A leucine near the end of a helix gave this site its character, offering a greasy surface amid polar neighbors and long loops. It belonged to the target, a secreted protein/lipoprotein from Streptomyces, and its partner was an 86-residue helical minibinder. Every structure and binding verdict here came from computation, not experiment.

Target sequence: MDPAEAAKAEAISAYQSYWTELPKAYAVPAIEGTELQRYTAAEALAKAQAGVANLKTLGQVMTGAPVLTNPTVTAAELDKKTPNVTISACLDVLPWKVIQKDTGKPAPLPSTRATKYVVIALVERWEDGWKVLKSTPHGDQPC

Starting binder: DDDDEDAEEFYEKLGKYLDTTEDWLVFQALKKVYKKIKASGGDGSLENNPEFQELYNFVYNKFIKKGLTKKQAKKLMKKALKAFDQ

Predicted structure:
């Protein structure tokens, strides 16, 4: 495999792992005990920490998991001091439920909630692997 | 000019700006943190609470991203805080 294509595949794998680990963190909610920090840094890690804090504040958890489809590298800077790629994908959050911890019932959500939309990620190659630095939802871009 | 609508009608109207689950969870967390500060038995400074400020800024910036001017976003945030008092 071409080294550039191998690097892109590794970055996509890290982004898929991020979406495997984030639901585990939101199910507790806690980042400890997951592999999430292996695959995230910077803004993406801060966002996950904030998400855990918000769920704790609300007495809620998230169950299930979203489905990430068609992850595609749309830009790459593989010859930079810090190699990086931009990944576009479709995120279906419908199977990813918010549950009120004390009742076990679904939390009420607005009827206008976007459930399947474009996400765009920045992923960088660090010393110990590829890290998702940023994952941006585009709720106004259905897919 | 501005009608006094109940909080639930106002929250439903916010759905066009807060269009993801994350947006809504932040808004609900902002509401809960606001009420906790107000219940602390005094005029706790909202400006000096980093958790409140982080949540407030997230929602404010989402309004900006959805096309509101700074003046409109600030007005909407003030209306939200007023709705939290109900």
């Amino acid at each position: 495999m071409d080294p550039a294509e191998a690097a892109k595949a590794e970055a996509i794998s890290a982004y898929q792992s991020y979406w495997t680990e984030l639901p585990k963190a939101y199910a507790v909610p806690a980042i400890e005990g997951t592999e999430l920090q292996r695959y995230t840094a910077a803004e993406a890690l801060a966002k996950a920490q904030a998400g855990v804090a918000n769920l704790k504040t609300l007495g809620q958890v998230m169950t299930g998991a979203p489905v990430l489809t068609n992850p595609t590298v749309t830009a790459a800077e593989l010859d930079k001091k810090t190699p990086n790629v931009t990944i576009s994908a479709c995120l279906d959050v419908l199977p990813w439920k918010v549950i009120q911890k004390d009742t076990g019932k679904p939390a009420p959500l607005p009827s206008t909630r976007a459930t399947k939309y474009v996400v765009i990620a920045l992923v960088e190659r660090w010393e110990d692997g590829w890290k998702v630095l940023k994952s941006t939802p585009h709720g106004d871009q259905p897919c | 000019d501005d009608d006094d609508e109940d909080a639930e009608e106002f929250y439903e109207k916010l759905g066009k700006y807060l269009d993801t689950t994350e947006d809504w969870l932040v808004f609900q967390a902002l509401k809960k943190v606001y009420k906790k500060i107000k219940a602390s038995g005094g005029d706790g400074s909202l400006e000096n609470n980093p958790e409140f400020q982080e949540l407030y800024n997230f929602v404010y910036n989402k309004f900006i991203k959805k096309g509101l001017t700074k003046k409109q976003a600030k007005k909407l945030m003030k209306k939200a805080l007023k709705a939290f008092d109900q």

At the start, the binder's second helix rested Leu25, Gln28 and Lys32 against that leucine, target Leu58, while binder Trp24 lay on target Leu109 and Pro110.

Round one tried E22W, replacing a second-helix glutamate that formed a salt bridge with target Lys47. Where this change was made, predicted affinity fell sharply. The tryptophan met target Trp19, Leu91, Val93 and Trp96, outside the original site, suggesting that so large a ring shifted the binder's pose.

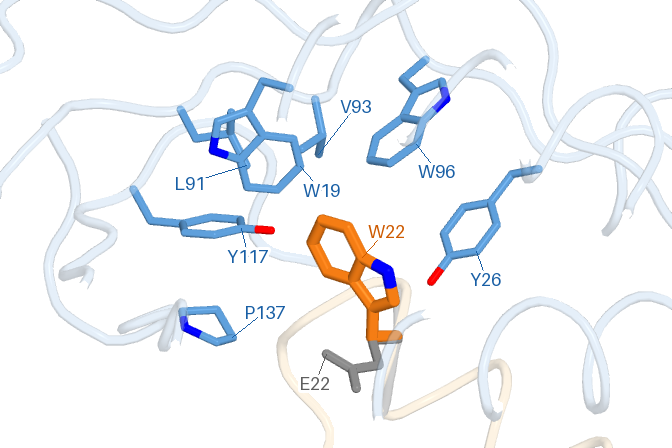
E22W, with the old side chain in gray, the new one in orange, and target residues including Trp19, Tyr26 and Trp96 in blue. Throughout, dashed lines are the polar contacts of just the one model drawn; only those that persist from model to model count as bonds in the text.

Round two made D19R in the loop before the second helix, where the aspartate touched target Gly139 and shared a backbone hydrogen bond with Ala114. The change helped predicted binding and was kept. Arginine preserved that bond, added another to the backbone of target Thr112 and formed a salt bridge with Asp140; binder Glu22 also gained a hydrogen bond to target Tyr26. Removing a negative charge near Asp140 may have mattered as much as adding a positive one.

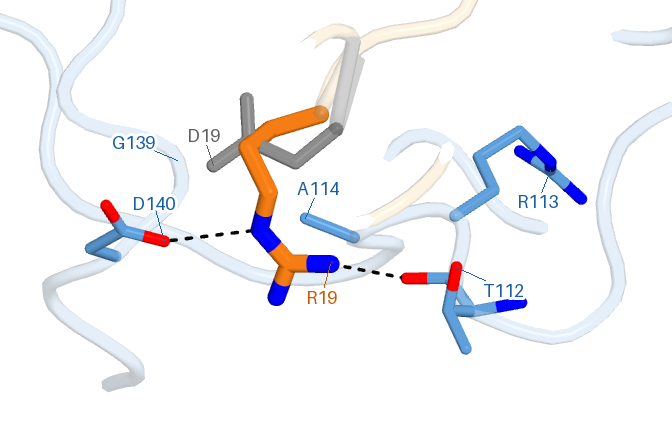
D19R with target Thr112, Ala114, Gly139 and Asp140.

In round three, E22I+W24Y replaced the glutamate bonded to target Tyr26 and Lys47 and the tryptophan lying on Pro110. The pair seemed to leave modelled affinity much lower. Isoleucine only grazed target Tyr26 and Met62, tyrosine lay against Leu109 and Pro110, and binder Glu12 lost its hydrogen bonds to target Ser111. Lost polar contacts or the smaller ring could have been responsible.

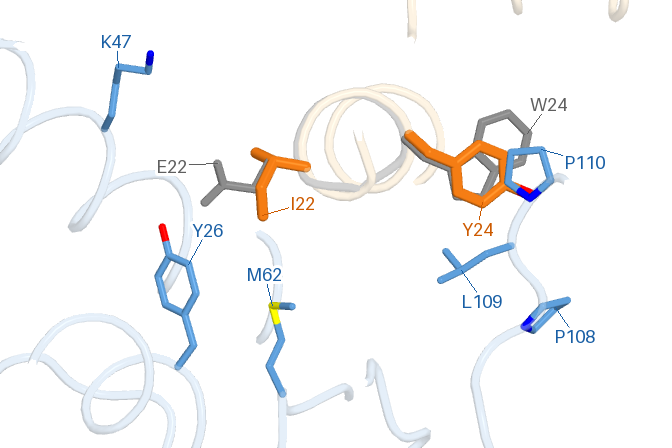
E22I+W24Y with target Tyr26, Lys47, Leu109 and Pro110.

Round four, V26A+E51Q, altered a second-helix valine that brushed target Asn54 and a fourth-helix glutamate that brushed Thr57. Prediction placed the pair above the best design so far, and both changes were carried forward. Alanine still skimmed Asn54, glutamine hydrogen-bonded to Thr57, and binder Ala29 settled against that threonine too, although Glu22 lost its salt bridge. A closer fit along the target helix was plausible, but neither change could be credited alone.

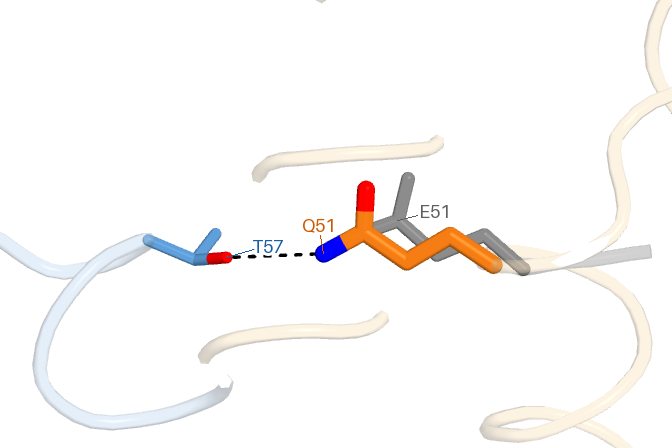
E51Q beside target Thr57.

Round five tried L55Y at the binder's own Leu55, a fourth-helix residue in faint contact with target Asn54. With tyrosine there, expected affinity dropped steeply. It hydrogen-bonded to target Asn54 and Thr57, while binder Gln51 lost its bond to Thr57. The bulky ring may have disrupted a better arrangement than the one it created.

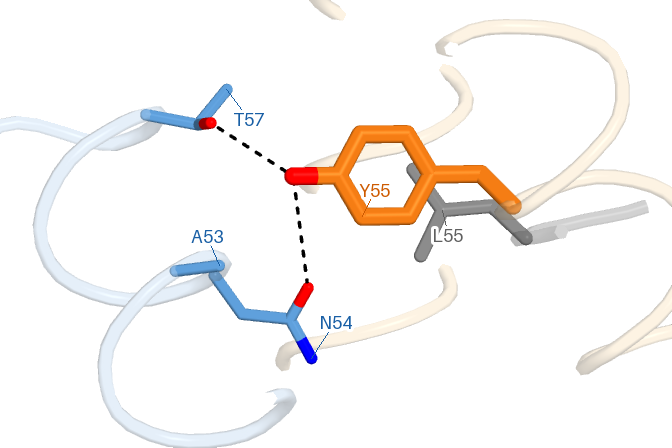
L55Y with target Ala53, Asn54 and Thr57.

Round six made Q28M, where the glutamine leaned on target Leu58. The change was neutral for predicted binding and was not kept. Methionine leaned on the same leucine, so a greasier side chain apparently had little to add.

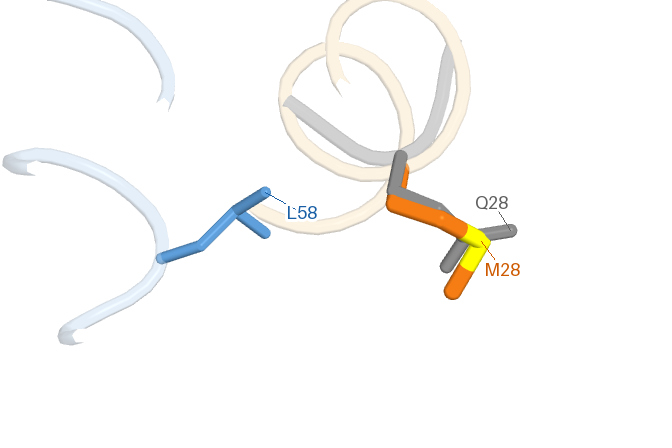
Q28M beside target Leu58.

Round seven, D43A, removed a third-helix aspartate with no lasting target contact. This appeared to leave computed affinity where it was. Alanine made no lasting contact either, presumably because the position lay too far from the interface.

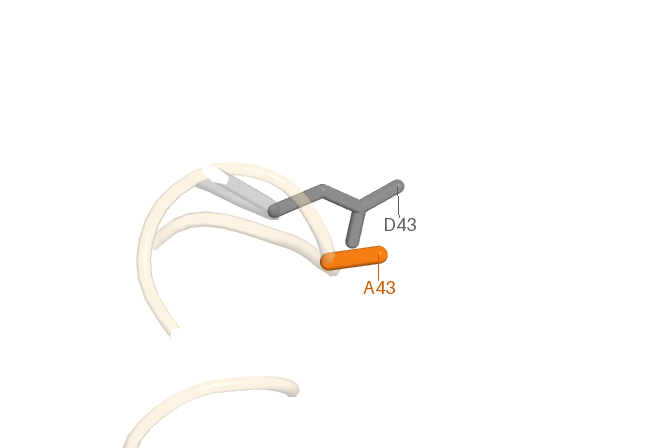
D43A, with no target residue near enough to be drawn.

Round eight tried R19K. The arginine had paired with target Asp140 and hydrogen-bonded to the backbones of Thr112, Ala114 and Gly139. The calculation put lysine level with the best design so far, so arginine stayed. Lysine retained the salt bridge and the Ala114 bond, suggesting that the other hydrogen bonds were dispensable.

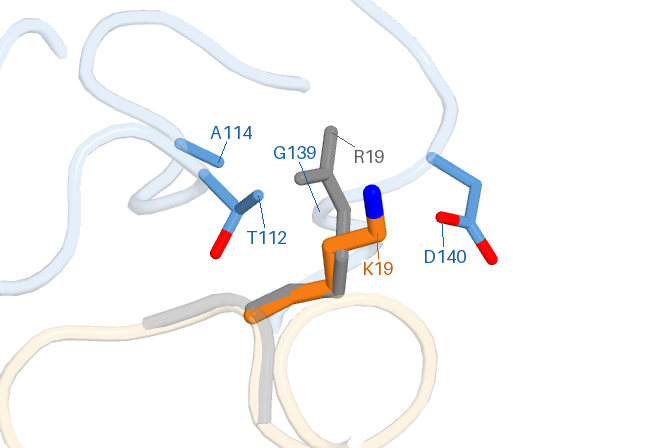
R19K with target Thr112, Ala114, Gly139 and Asp140.

In round nine, E12V+L55A replaced the first-helix glutamate hydrogen-bonded to target Ser111 and the leucine grazing Asn54. With both in place, predicted affinity declined. Neither new residue held a steady contact with the target. The cost might have come from the lost bonds, valine's poor fit in helices, or alanine leaving a gap in the binder's own packing.

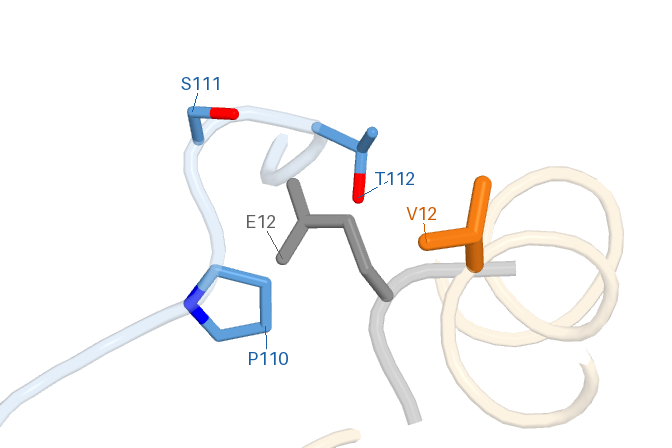
E12V with target Pro110, Ser111 and Thr112.

Round ten, R19L+E22Y, exchanged the arginine paired with target Asp140 and the glutamate bonded to Tyr26. Together the changes were neutral for modelled binding and were set aside. Leucine kept the backbone bond to target Ala114 and rested on Gly139 and Asp140, while tyrosine hydrogen-bonded to the backbones of Lys47 and Gly51. The salt bridge thus looked optional, though one change may have offset the other.

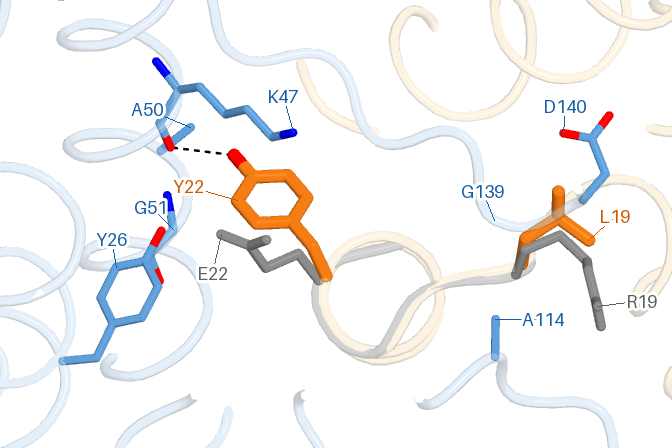
R19L+E22Y with target Tyr26, Lys47, Gly51, Ala114 and Asp140.

Round eleven made A26Q at the alanine skimming target Asn54. It seemed to leave predicted affinity lower. Glutamine touched Asn54 just as lightly, and binder Ala29 lost contact with target Thr57. Perhaps a long polar side chain disturbed the fit between the helices without earning a hydrogen bond.

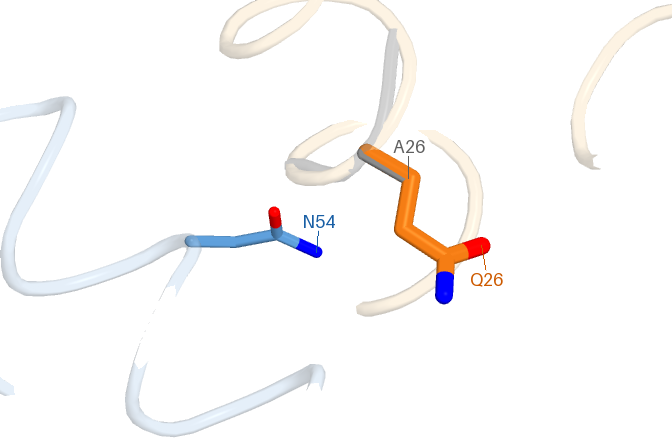
A26Q beside target Asn54.

Round twelve tried L25K, replacing a leucine nestled among target Leu55, Leu58 and Val98. Prediction ranked it far below the best design so far. No reliable bound arrangement emerged, so there were no new contacts to read. Most likely, the hydrophobic patch could not repay the cost of burying a charge.

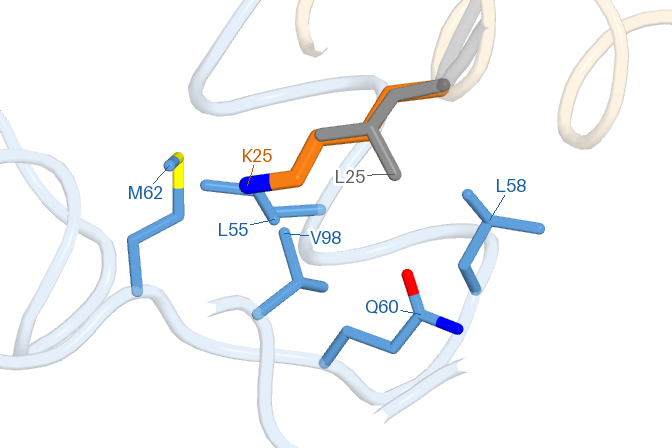
L25K laid onto the earlier design's pose, with target Leu55, Leu58 and Val98.

Round thirteen, K66H, replaced a fourth-helix lysine that formed a salt bridge with target Asp140. Where histidine stood in, expected affinity was preserved, and the change was not adopted. Histidine hardly reached Asp140, but binder Arg19 already paired with that aspartate, which may have made the lysine redundant.

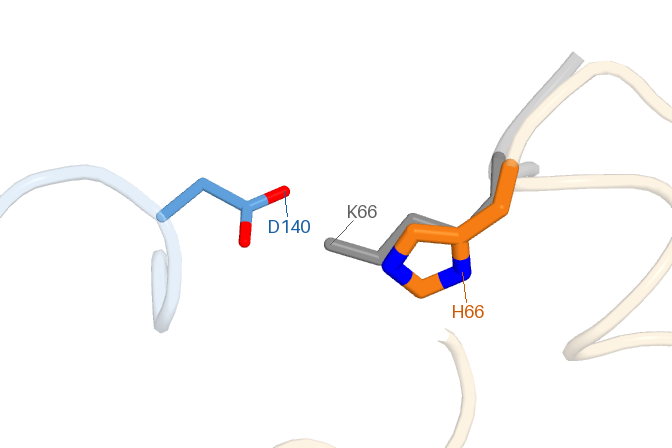
K66H beside target Asp140.

Round fourteen made E22I alone, where the glutamate touched and hydrogen-bonded to target Tyr26. The change made little difference to predicted binding, and glutamate stayed. Isoleucine lay against Tyr26 without the hydrogen bond, which apparently sufficed. This cast suspicion on W24Y in round three, although that earlier design also had a salt bridge to target Lys47 to lose.

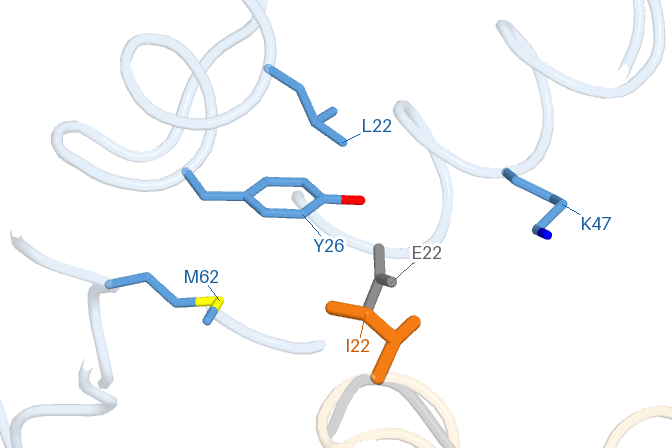
E22I with target Leu22, Tyr26, Lys47 and Met62.

In round fifteen, T20Y+A29V enlarged a loop threonine resting on target Tyr117 and Pro137 and an alanine against Asn54 and Thr57. Computed affinity appeared unmoved, and neither change was kept. Tyrosine extended to target Ala114 and Gly139, and valine to Leu58. However, binder Leu25 lost target Val98, Lys32 lost Leu58, and Gln51 lost its bond to Thr57, so gains and losses may have cancelled.

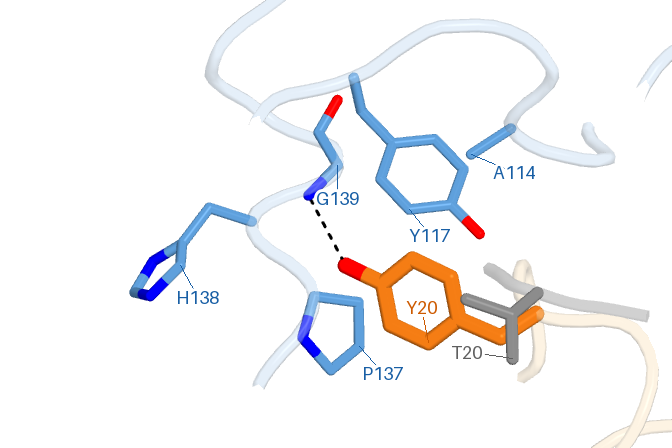
T20Y with target Ala114, Tyr117, Pro137 and Gly139.

Round sixteen, E12R+L55I, again replaced the glutamate bonded to target Ser111 and the leucine near Asn54. The pair was predicted to stand level with the best design so far, which stayed unchanged. Arginine found no stable partner, while isoleucine still brushed Asn54. The Ser111 bonds therefore seemed expendable, making their loss an unlikely explanation for round nine.

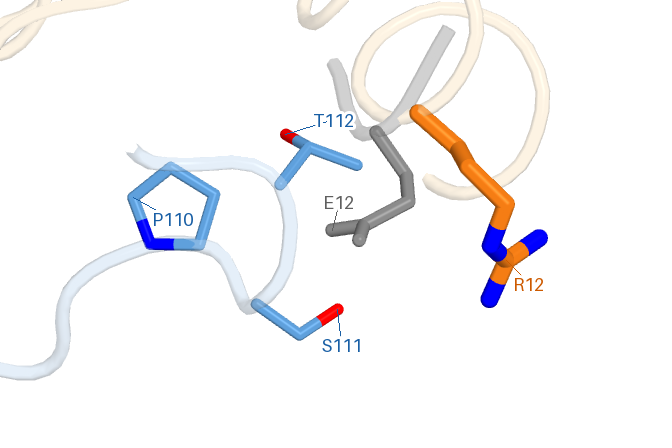
E12R with target Pro110, Ser111 and Thr112.

Round seventeen tried A26L+Q28H, at the alanine near target Asn54 and the glutamine on Leu58. With these changes, modelled affinity held steady, and they were not retained. Leucine skimmed Asn54 and histidine lay on Leu58, much like their predecessors. Size alone thus seemed a poor explanation for the earlier A26Q result.

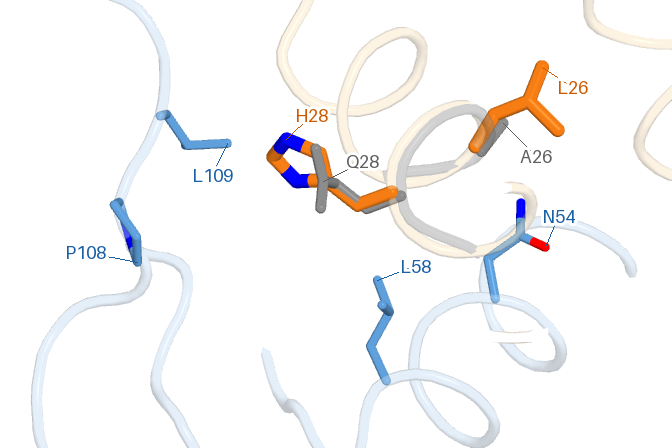
A26L+Q28H with target Asn54, Leu58, Pro108 and Leu109.

The best design overall carried D19R+V26A+E51Q. It had a confidently modelled interface and was predicted to bind far better than the start.

Final binder: DDDDEDAEEFYEKLGKYLRTTEDWLAFQALKKVYKKIKASGGDGSLENNPQFQELYNFVYNKFIKKGLTKKQAKKLMKKALKAFDQ

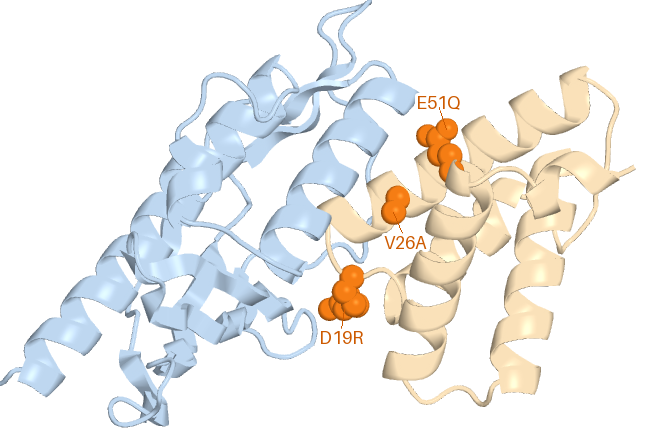
The final complex, with the target in pale blue, the binder in pale orange and the side chains changed by D19R+V26A+E51Q as orange spheres.

The predictions favored a binder whose second helix set a hydrophobic side chain, Leu25, among target Leu55, Leu58 and Val98, probably supported by Trp24 on target Leu109 and Pro110. At binder position 19, they favored a backbone bond to target Ala114 and a side chain without negative charge near Asp140, with arginine and lysine serving equally. Along target Asn54 and Thr57, they preferred binder Ala26 and Gln51 as a pair, with leucine or isoleucine at binder position 55.

Binder positions 28, 43 and 66 were forgiving of the changes tried, and position 22 accepted isoleucine. The choices to avoid in the binder, by these predictions, were lysine at 25, tryptophan at 22, tyrosine at 55 and glutamine at 26, along with the pairs E22I+W24Y and E12V+L55A.